The target is ribosome-binding factor A from Chloroflexota.

Target sequence: MYQRIDKINALLRQEISLIVAQEISDPRVSFTISVVNVETSRDLGLARVYVTDLGGAEHKMHAIEGLNSASNFIRRLLRKKINLKKIPALEFLDDNSIEEGALLSKKIDDLF

Starting minibinder sequence: SEEDKKVKKTLDFYVNQIAPHLDIIAEVIRDATEENEEEAKAAVKYILYVIGIVIEDAIFYVEREIERKRREQQ

Predicted starting complex, target first:
């Protein structure tokens, strides 16, 4: 069965990625950040935005702090770009909470 | 033009992400052993998956710019 939430997640991921690329000036957020996945609640109240960072664990933690501090700004830009009934609140999270991300993070930390 | 410069800057942002991912792949391959072979393969596969996401985002950006220019001509 076709699900609208999957399309909303894909759209949000792409639009947030573009906003991060073009509009975020926080020095903690650099080009090594990628928006990997978005999981939005069915009531559109909250979107969990999973990011990865090849700059290492400490760099990634600071990037997530920067993205969360900018979450209201990003949400305002989304309202201008997307025709949805409701734009969810955004929570940025480390993708290495997913098994494969944890393995890669350990490899990067060992090299640095 | 200023629009051309913005397009190049945005595309450069996506393209410049790829090189660091390739560097890490090369190091994972160099450091691989028989004992860690499955971990090394999983790491490379994940990095290639992330590169794929970066490419999708660049394509999405390009499609949006083409659609925007078409609307301006109508």
């Amino acid at each position: 069965m076709y699900q609208r939430i999957d399309k909303i997640n894909a759209l949000l991921r792409q639009e947030i990625s573009l906003i991060v690329a073009q509009e975020i000036s926080d020095p903690r957020v650099s080009f090594t950040i990628s928006v990997v996945n978005v999981e939005t609640s069915r009531d559109l109240g909250l979107a969990r935005v999973y990011v990865t960072d090849l700059g290492g664990a400490e760099h990634k933690m600071h990037a997530i702090e920067g993205l969360n501090s900018a979450s209201n700004f990003i949400r305002r830009l989304l309202r201008k770009k997307i025709n949805l009934k409701k734009i969810p609140a955004l929570e940025f999270l480390d993708d290495n909470s997913i098994e494969e991300g944890a393995l890669l993070s350990k490899k990067i930390d060992d090299l640095f | 033009s200023e629009e051309d410069k913005k397009v190049k800057k945005t595309l450069d942002f996506y393209v410049n992400q790829i090189a660091p991912h390739l560097d890490i792949i090369a190091e994972v391959i160099r450091d691989a052993t028989e004992e860690n072979e499955e971990e090394a393969k999983a790491a490379v596969k994940y990095i290639l998956y992330v590169i794929g996401i970066v490419i999708e985002d660049a394509i999405f950006y390009v499609e949006r710019e083409i659609e925007r220019k078409r609307r301006e001509q109508q």

All structures and binding effects described here were computed, not measured, and may be mistaken.

The first variant made the swap E39Q in the binder's second helix, and predicted affinity was essentially unchanged. Neither the glutamate nor the glutamine kept a steady contact with the target, so removing the negative charge disturbed no lasting interaction. The starting design remained the parent, the best design so far and the base for the next swap.

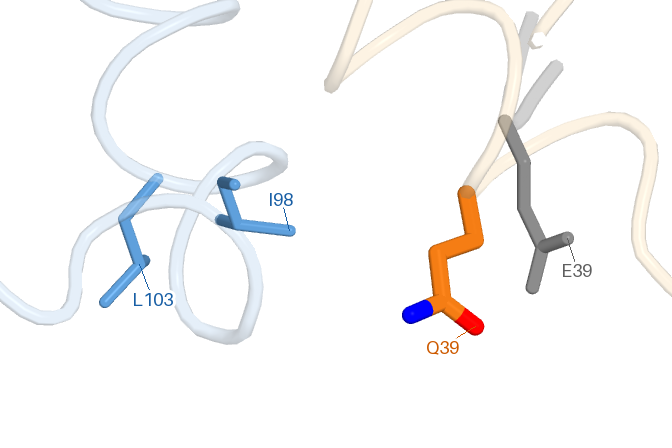
E39Q near target I98 and L103, with the old side chain in gray, the new one in orange and target residues in blue. These views use one predicted model apiece and draw its polar contacts as dashes; some don't hold up in repeat predictions, and the text doesn't count them.

Combining E39N with I53R, both in the second helix, also left computed binding about level. N39 made no lasting contact. Binder I53 had rested against target V36, whereas the arginine hydrogen-bonded to the backbone of V36 and lay against target R13, bringing like charges close together. Elsewhere, binder V28 reached target K107, and binder Y46 reached target E100 and G101. Repulsion may have offset the new contacts, and neither swap was kept.

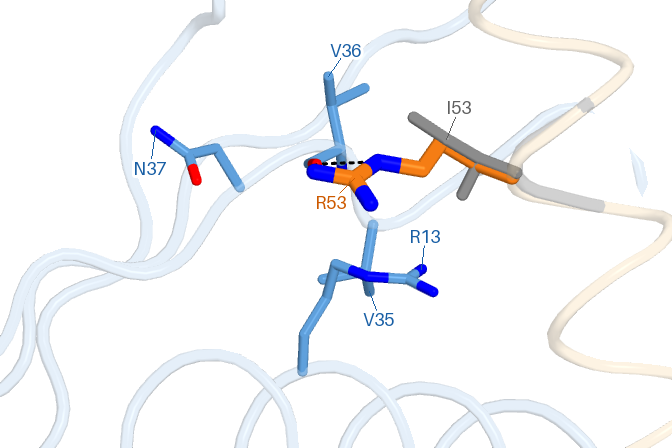
I53R among target residues R13, V35, V36 and N37.

With V54L and D57E together in the second helix, predicted binding was weaker. Binder V54 had only grazed target S34, while D57 had formed a salt bridge with target R13 and a hydrogen bond with target S17. The variant could not be placed reliably on the target, so its contacts are unknown. Each swap lengthened a side chain by one carbon, which might have crowded the interface, but either could have been responsible. The parent stayed.

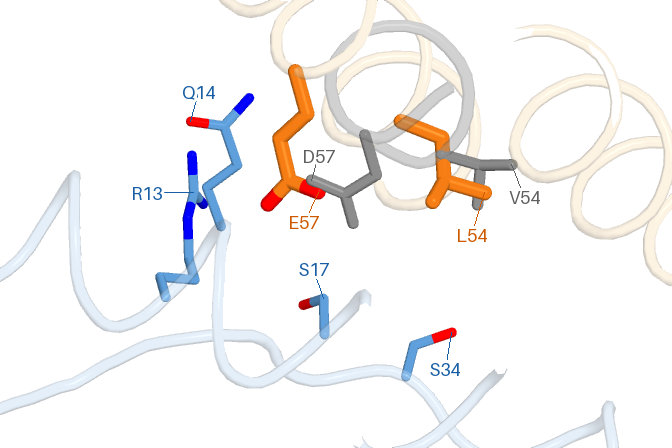
D57E and V54L with target R13, Q14, S17 and S34.

R64V, farther along the same helix, made no appreciable difference to predicted affinity. The binder's arginine had formed a salt bridge with target E15, and the valine touched target L18 instead. Either the hydrophobic contact made up for the lost charge pair, or that pair had contributed little, as is common for salt bridges exposed to water. R64 was retained.

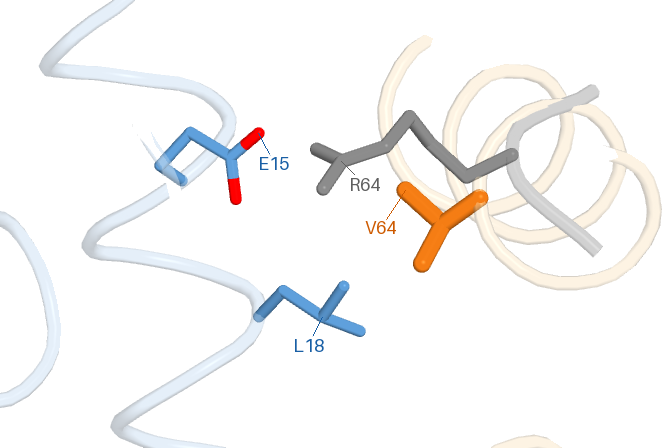
R64V beside target E15 and L18.

In the loop between the binder's helices, N36Q left predicted binding much as it was. Neither the asparagine nor the longer glutamine engaged the target steadily. The swap offered the same neutral amide with slightly more reach, and it was not carried forward.

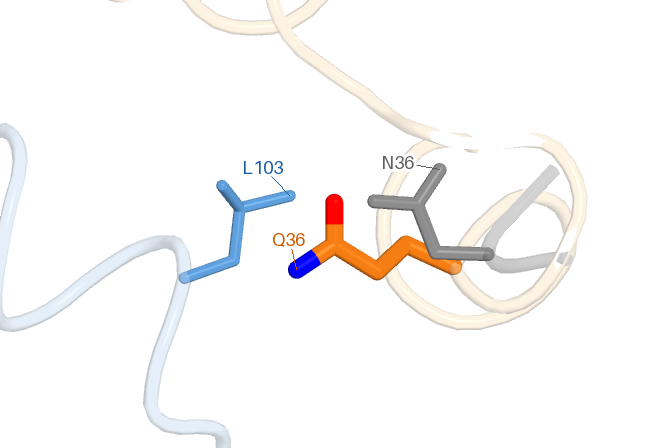
N36Q near target L103, with the old binder superimposed on the new pose.

The next variant paired Y46N with F60Y in the second helix, and computed binding held steady. Binder Y46 had hydrogen-bonded to target D95 and leaned on L104, while the smaller asparagine touched target I98 and hydrogen-bonded to its backbone. Y60 kept the phenylalanine's contacts with target Q14 and E15, and added a hydrogen bond to E15. Binder I24 also met target L111, and binder E27 and D31 met target K107. These rearranged contacts brought no net predicted benefit, so the parent was unchanged.

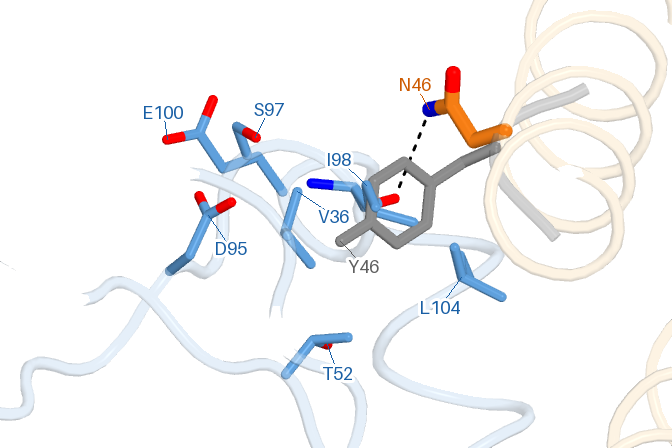
Y46N with nearby target residues, including D95, I98 and L104.

V50M, in the middle of the second helix, caused a predicted loss of affinity. The binder's valine had sat against target T52, on a strand, and the methionine variant yielded no trustworthy bound structure. A compact, branched side chain may fit there better than a long, flexible one, although without a reliable pose this is only an inference. V50 stayed.

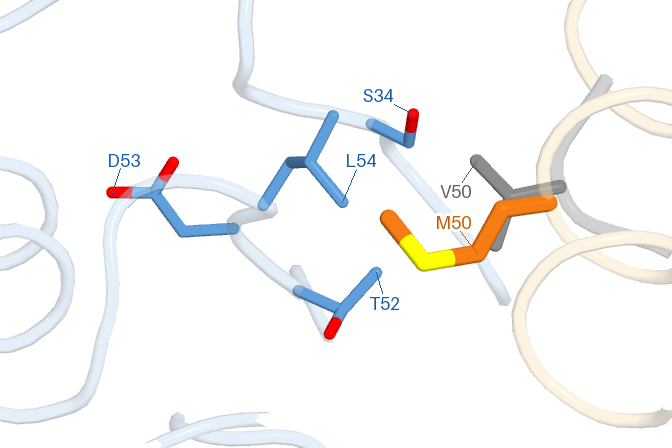
V50M near target S34, T52, D53 and L54.

When Q17K was made in the binder's first helix, predicted affinity rose sharply. The glutamine had lain against target F31 and hydrogen-bonded to S34. The lysine kept a bond to S34, touched T32 and added a hydrogen bond to the backbone of I33. Lysine carries its amino group on a long, flexible stem, which may suit the polar groups where this target loop runs into a strand.

The change spread across the interface. Binder P20, Y49 and F60 gained contacts with target T32, V36 and L18, respectively, while binder T10 no longer nestled against target Q22 and binder Y46 drew away from target L104. Part of the predicted gain may therefore have come from a different seating of both helices. This variant became the parent.

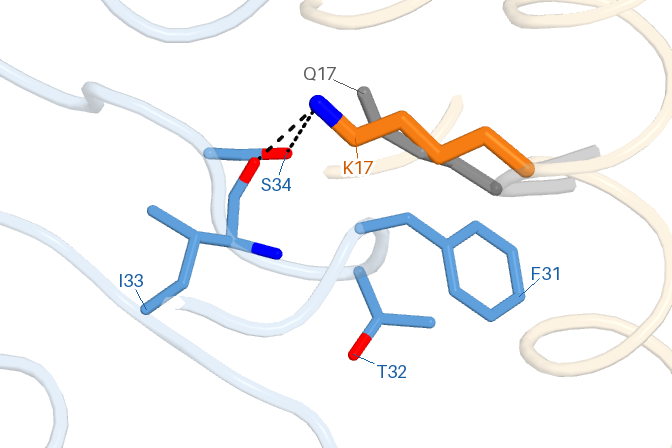
Q17K alongside target F31, T32, I33 and S34.

On the new parent, Y61E in the second helix lowered predicted affinity. The glutamate still touched target L18, as the tyrosine had, but a charged carboxylate is a poorer partner for leucine than a broad aromatic ring. The first helix also loosened: binder F13 and P20 lost contact with target F31, and binder K17 lost its hydrogen bond to target S34. Y61 was kept, and may help to steady the whole pose.

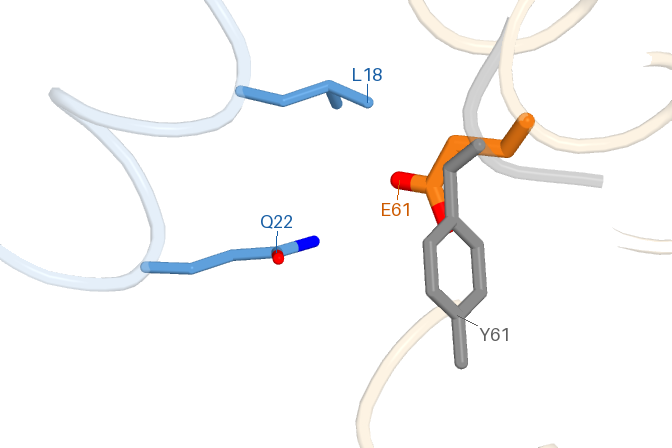
Y61E next to target L18 and Q22.

Reversing a charge in the first helix with E27K had no clear effect on computed binding. Neither side chain held a persistent contact with the target, which probably explains why either charge was tolerated. The parent kept E27.

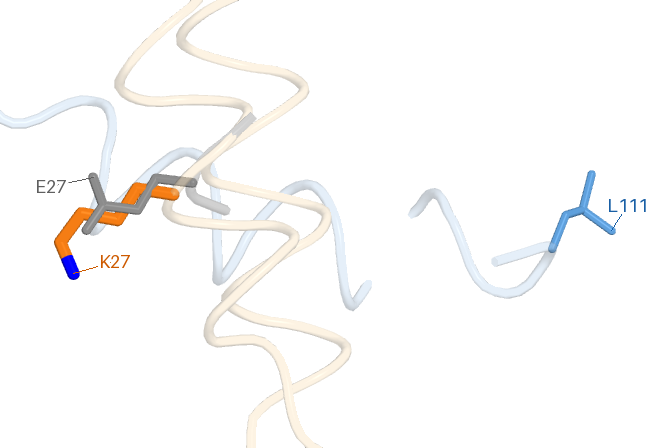
E27K in the vicinity of target L111.

E39F, near the start of the second helix, sent computed binding down. The glutamate had no stable partner, whereas the phenylalanine settled against target L103 and K107. Meanwhile, binder K17 lost its contact with target T32. Since glutamine and asparagine had been tolerated at position 39, the ring's bulk or hydrophobicity is a likelier cause than the missing charge, perhaps by shifting the binder. The swap was discarded despite its added contacts.

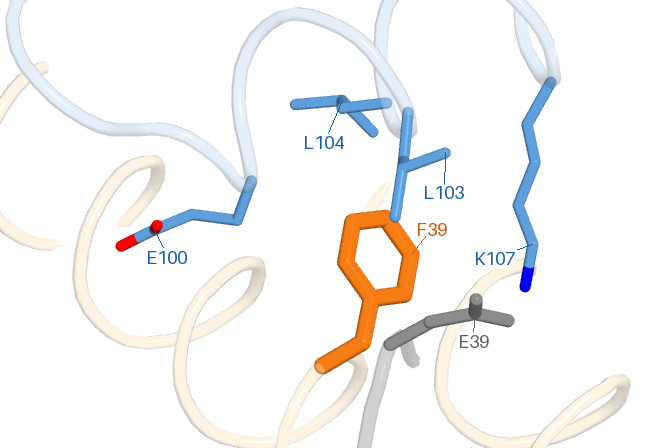
E39F with target E100, L103, L104 and K107.

Predicted affinity decreased with H21L in the first helix. Both histidine and leucine touched target L54, but in the variant, binder K17 and P20 no longer reached target T32. Although leucine against leucine looks like a natural match, the flat, polar histidine ring may have positioned this part of the helix better. H21 remained.

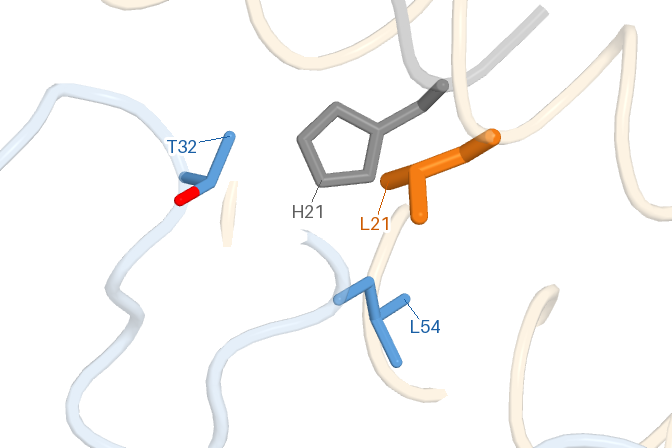
H21L with target T32 and L54.

At the neighboring position, P20Y produced a predicted gain. The tyrosine kept the proline's contacts with target F31 and T32. Binder T10 gained a hydrogen bond to target Q22, binder Y46 returned to target L104, and binder I47 met target L54. The aromatic ring probably offered the target loop more surface, and removing a proline, which cannot donate a backbone hydrogen bond, may have regularized the helix. Binder K17 lost touch with target T32 here too, so that contact was evidently not essential. This variant became the parent, carrying Q17K and P20Y.

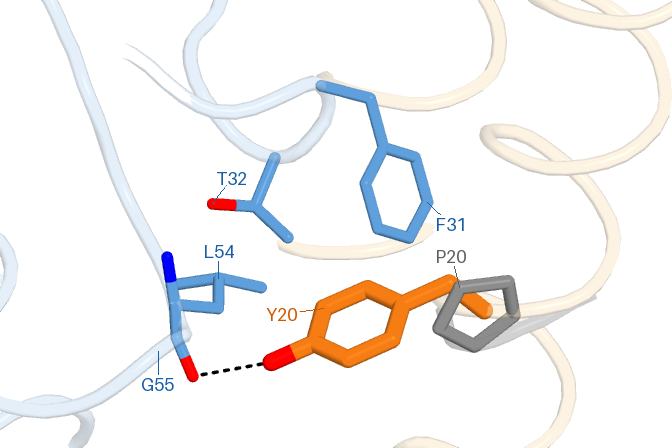
P20Y among target F31, T32, L54 and G55.

A variant combining K17Q in the first helix with F60N in the second suffered a large predicted loss. Binder F60 had covered target Q14, E15 and L18, whereas the asparagine reached only Q14. The restored Q17 touched target F31 and hydrogen-bonded to S34 and the I33 backbone, as the lysine had, and it also bonded to the F31 backbone. Binder T10, N16 and Y20 gained contacts with target Q22, F31 and G55, respectively.

The contacts thus did not reveal why lysine had earlier been preferred, and the I33 bond alone seems insufficient to explain it. Undoing that swap and removing the ring from target L18 could both have been costly, but their shares cannot be separated. Both swaps were dropped.

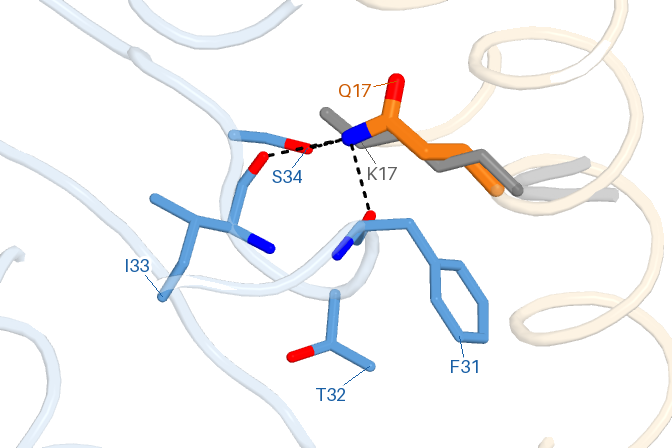
K17Q beside target F31, T32, I33 and S34.

E56T in the second helix left predicted affinity about the same. The glutamate's salt bridge with target R13 gave way to faint contacts between the threonine and target R13 and Q14. That bridge appeared dispensable, possibly because binder D57 was still available to balance the arginine's charge. The parent retained E56.

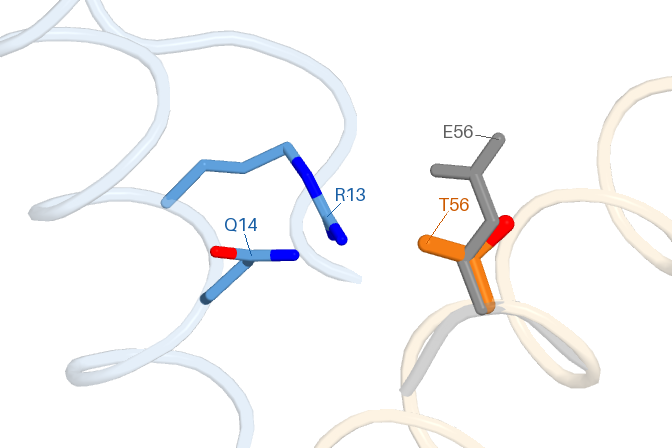
E56T close to target R13 and Q14.

Computed binding showed little response to Y46I in the second helix. In this parent, the tyrosine hydrogen-bonded to target T52 and D95 and lay against I98 and L104, yet the isoleucine made no steady contact at all. Binder V50 gained a contact with target L54 as binder I24 lost one, and binder T10 settled against target Q22. Together with the earlier Y46N variant, this suggested that a well-connected residue can still be replaceable. Y46 stayed.

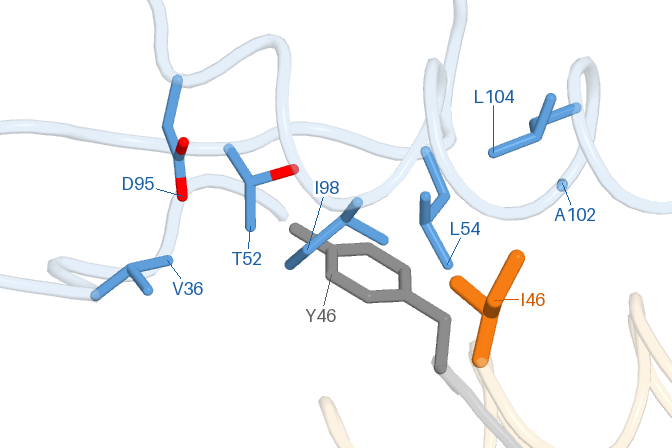
Y46I with surrounding target residues, including T52, D95, I98 and L104.

With F13Y in the first helix and N36D in the connecting loop, predicted affinity increased. Y13 preserved the phenylalanine's contacts with target A21 and F31, and binder N16 also came against F31. Binder N36 had only brushed target K107, whereas the negatively charged aspartate formed a salt bridge with it. That charge pair is a plausible contributor, but neither swap was tested alone, so the credit belongs to the two together. Both were kept.

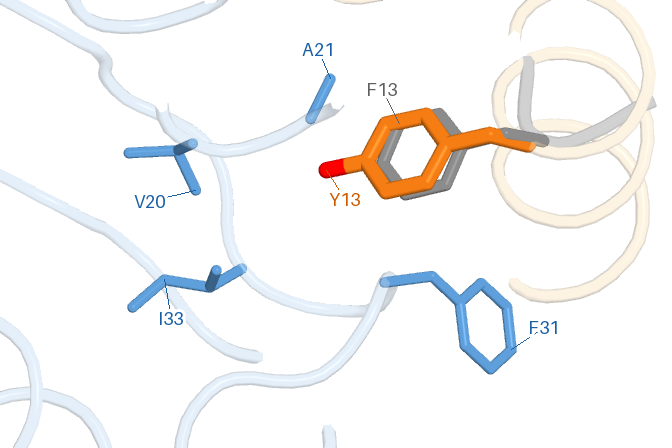
F13Y with target V20, A21, F31 and I33.

This last variant was the best design overall. It carried F13Y, Q17K, P20Y and N36D, had a confidently modelled interface, and was predicted to bind far more strongly than the starting design.

Final minibinder sequence: SEEDKKVKKTLDYYVNKIAYHLDIIAEVIRDATEEDEEEAKAAVKYILYVIGIVIEDAIFYVEREIERKRREQQ

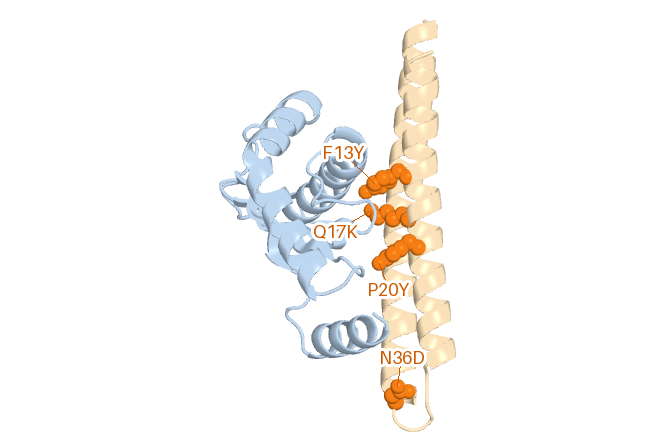
The whole final complex, with the target in pale blue, the binder in pale orange and the side chains that differ from the start as orange spheres.

For this target, the predictions favor a first helix fitted closely to the stretch from target F31 to S34 and to target L54. Lysine at binder position 17, hydrogen-bonding to target S34 and the I33 backbone, gave the largest predicted gain. Around it, the favored binder residues were an aromatic at 13 against target A21 and F31, tyrosine over proline at 20 against target F31, T32 and L54, and histidine over leucine at 21 beside target L54.

On the second helix, the predictions favor a compact valine at binder position 50 against target T52 and tyrosine at 61 against target L18. An aromatic at 60 and the V54 and D57 pair, with D57 facing target R13, also look worth keeping, although they were only changed in double swaps. In the binder's loop, aspartate at 36 opposite target K107 was favored in combination with Y13. Binder positions 27, 46, 56 and 64 appeared more forgiving.

The predictions argue against methionine at binder position 50, glutamate at 61, phenylalanine at 39, lengthening 54 and 57 together, and combining glutamine at 17 with asparagine at 60. Extra contacts alone did not reliably raise computed binding, and the favored designs kept the target's F31 loop and L18 covered at the same time.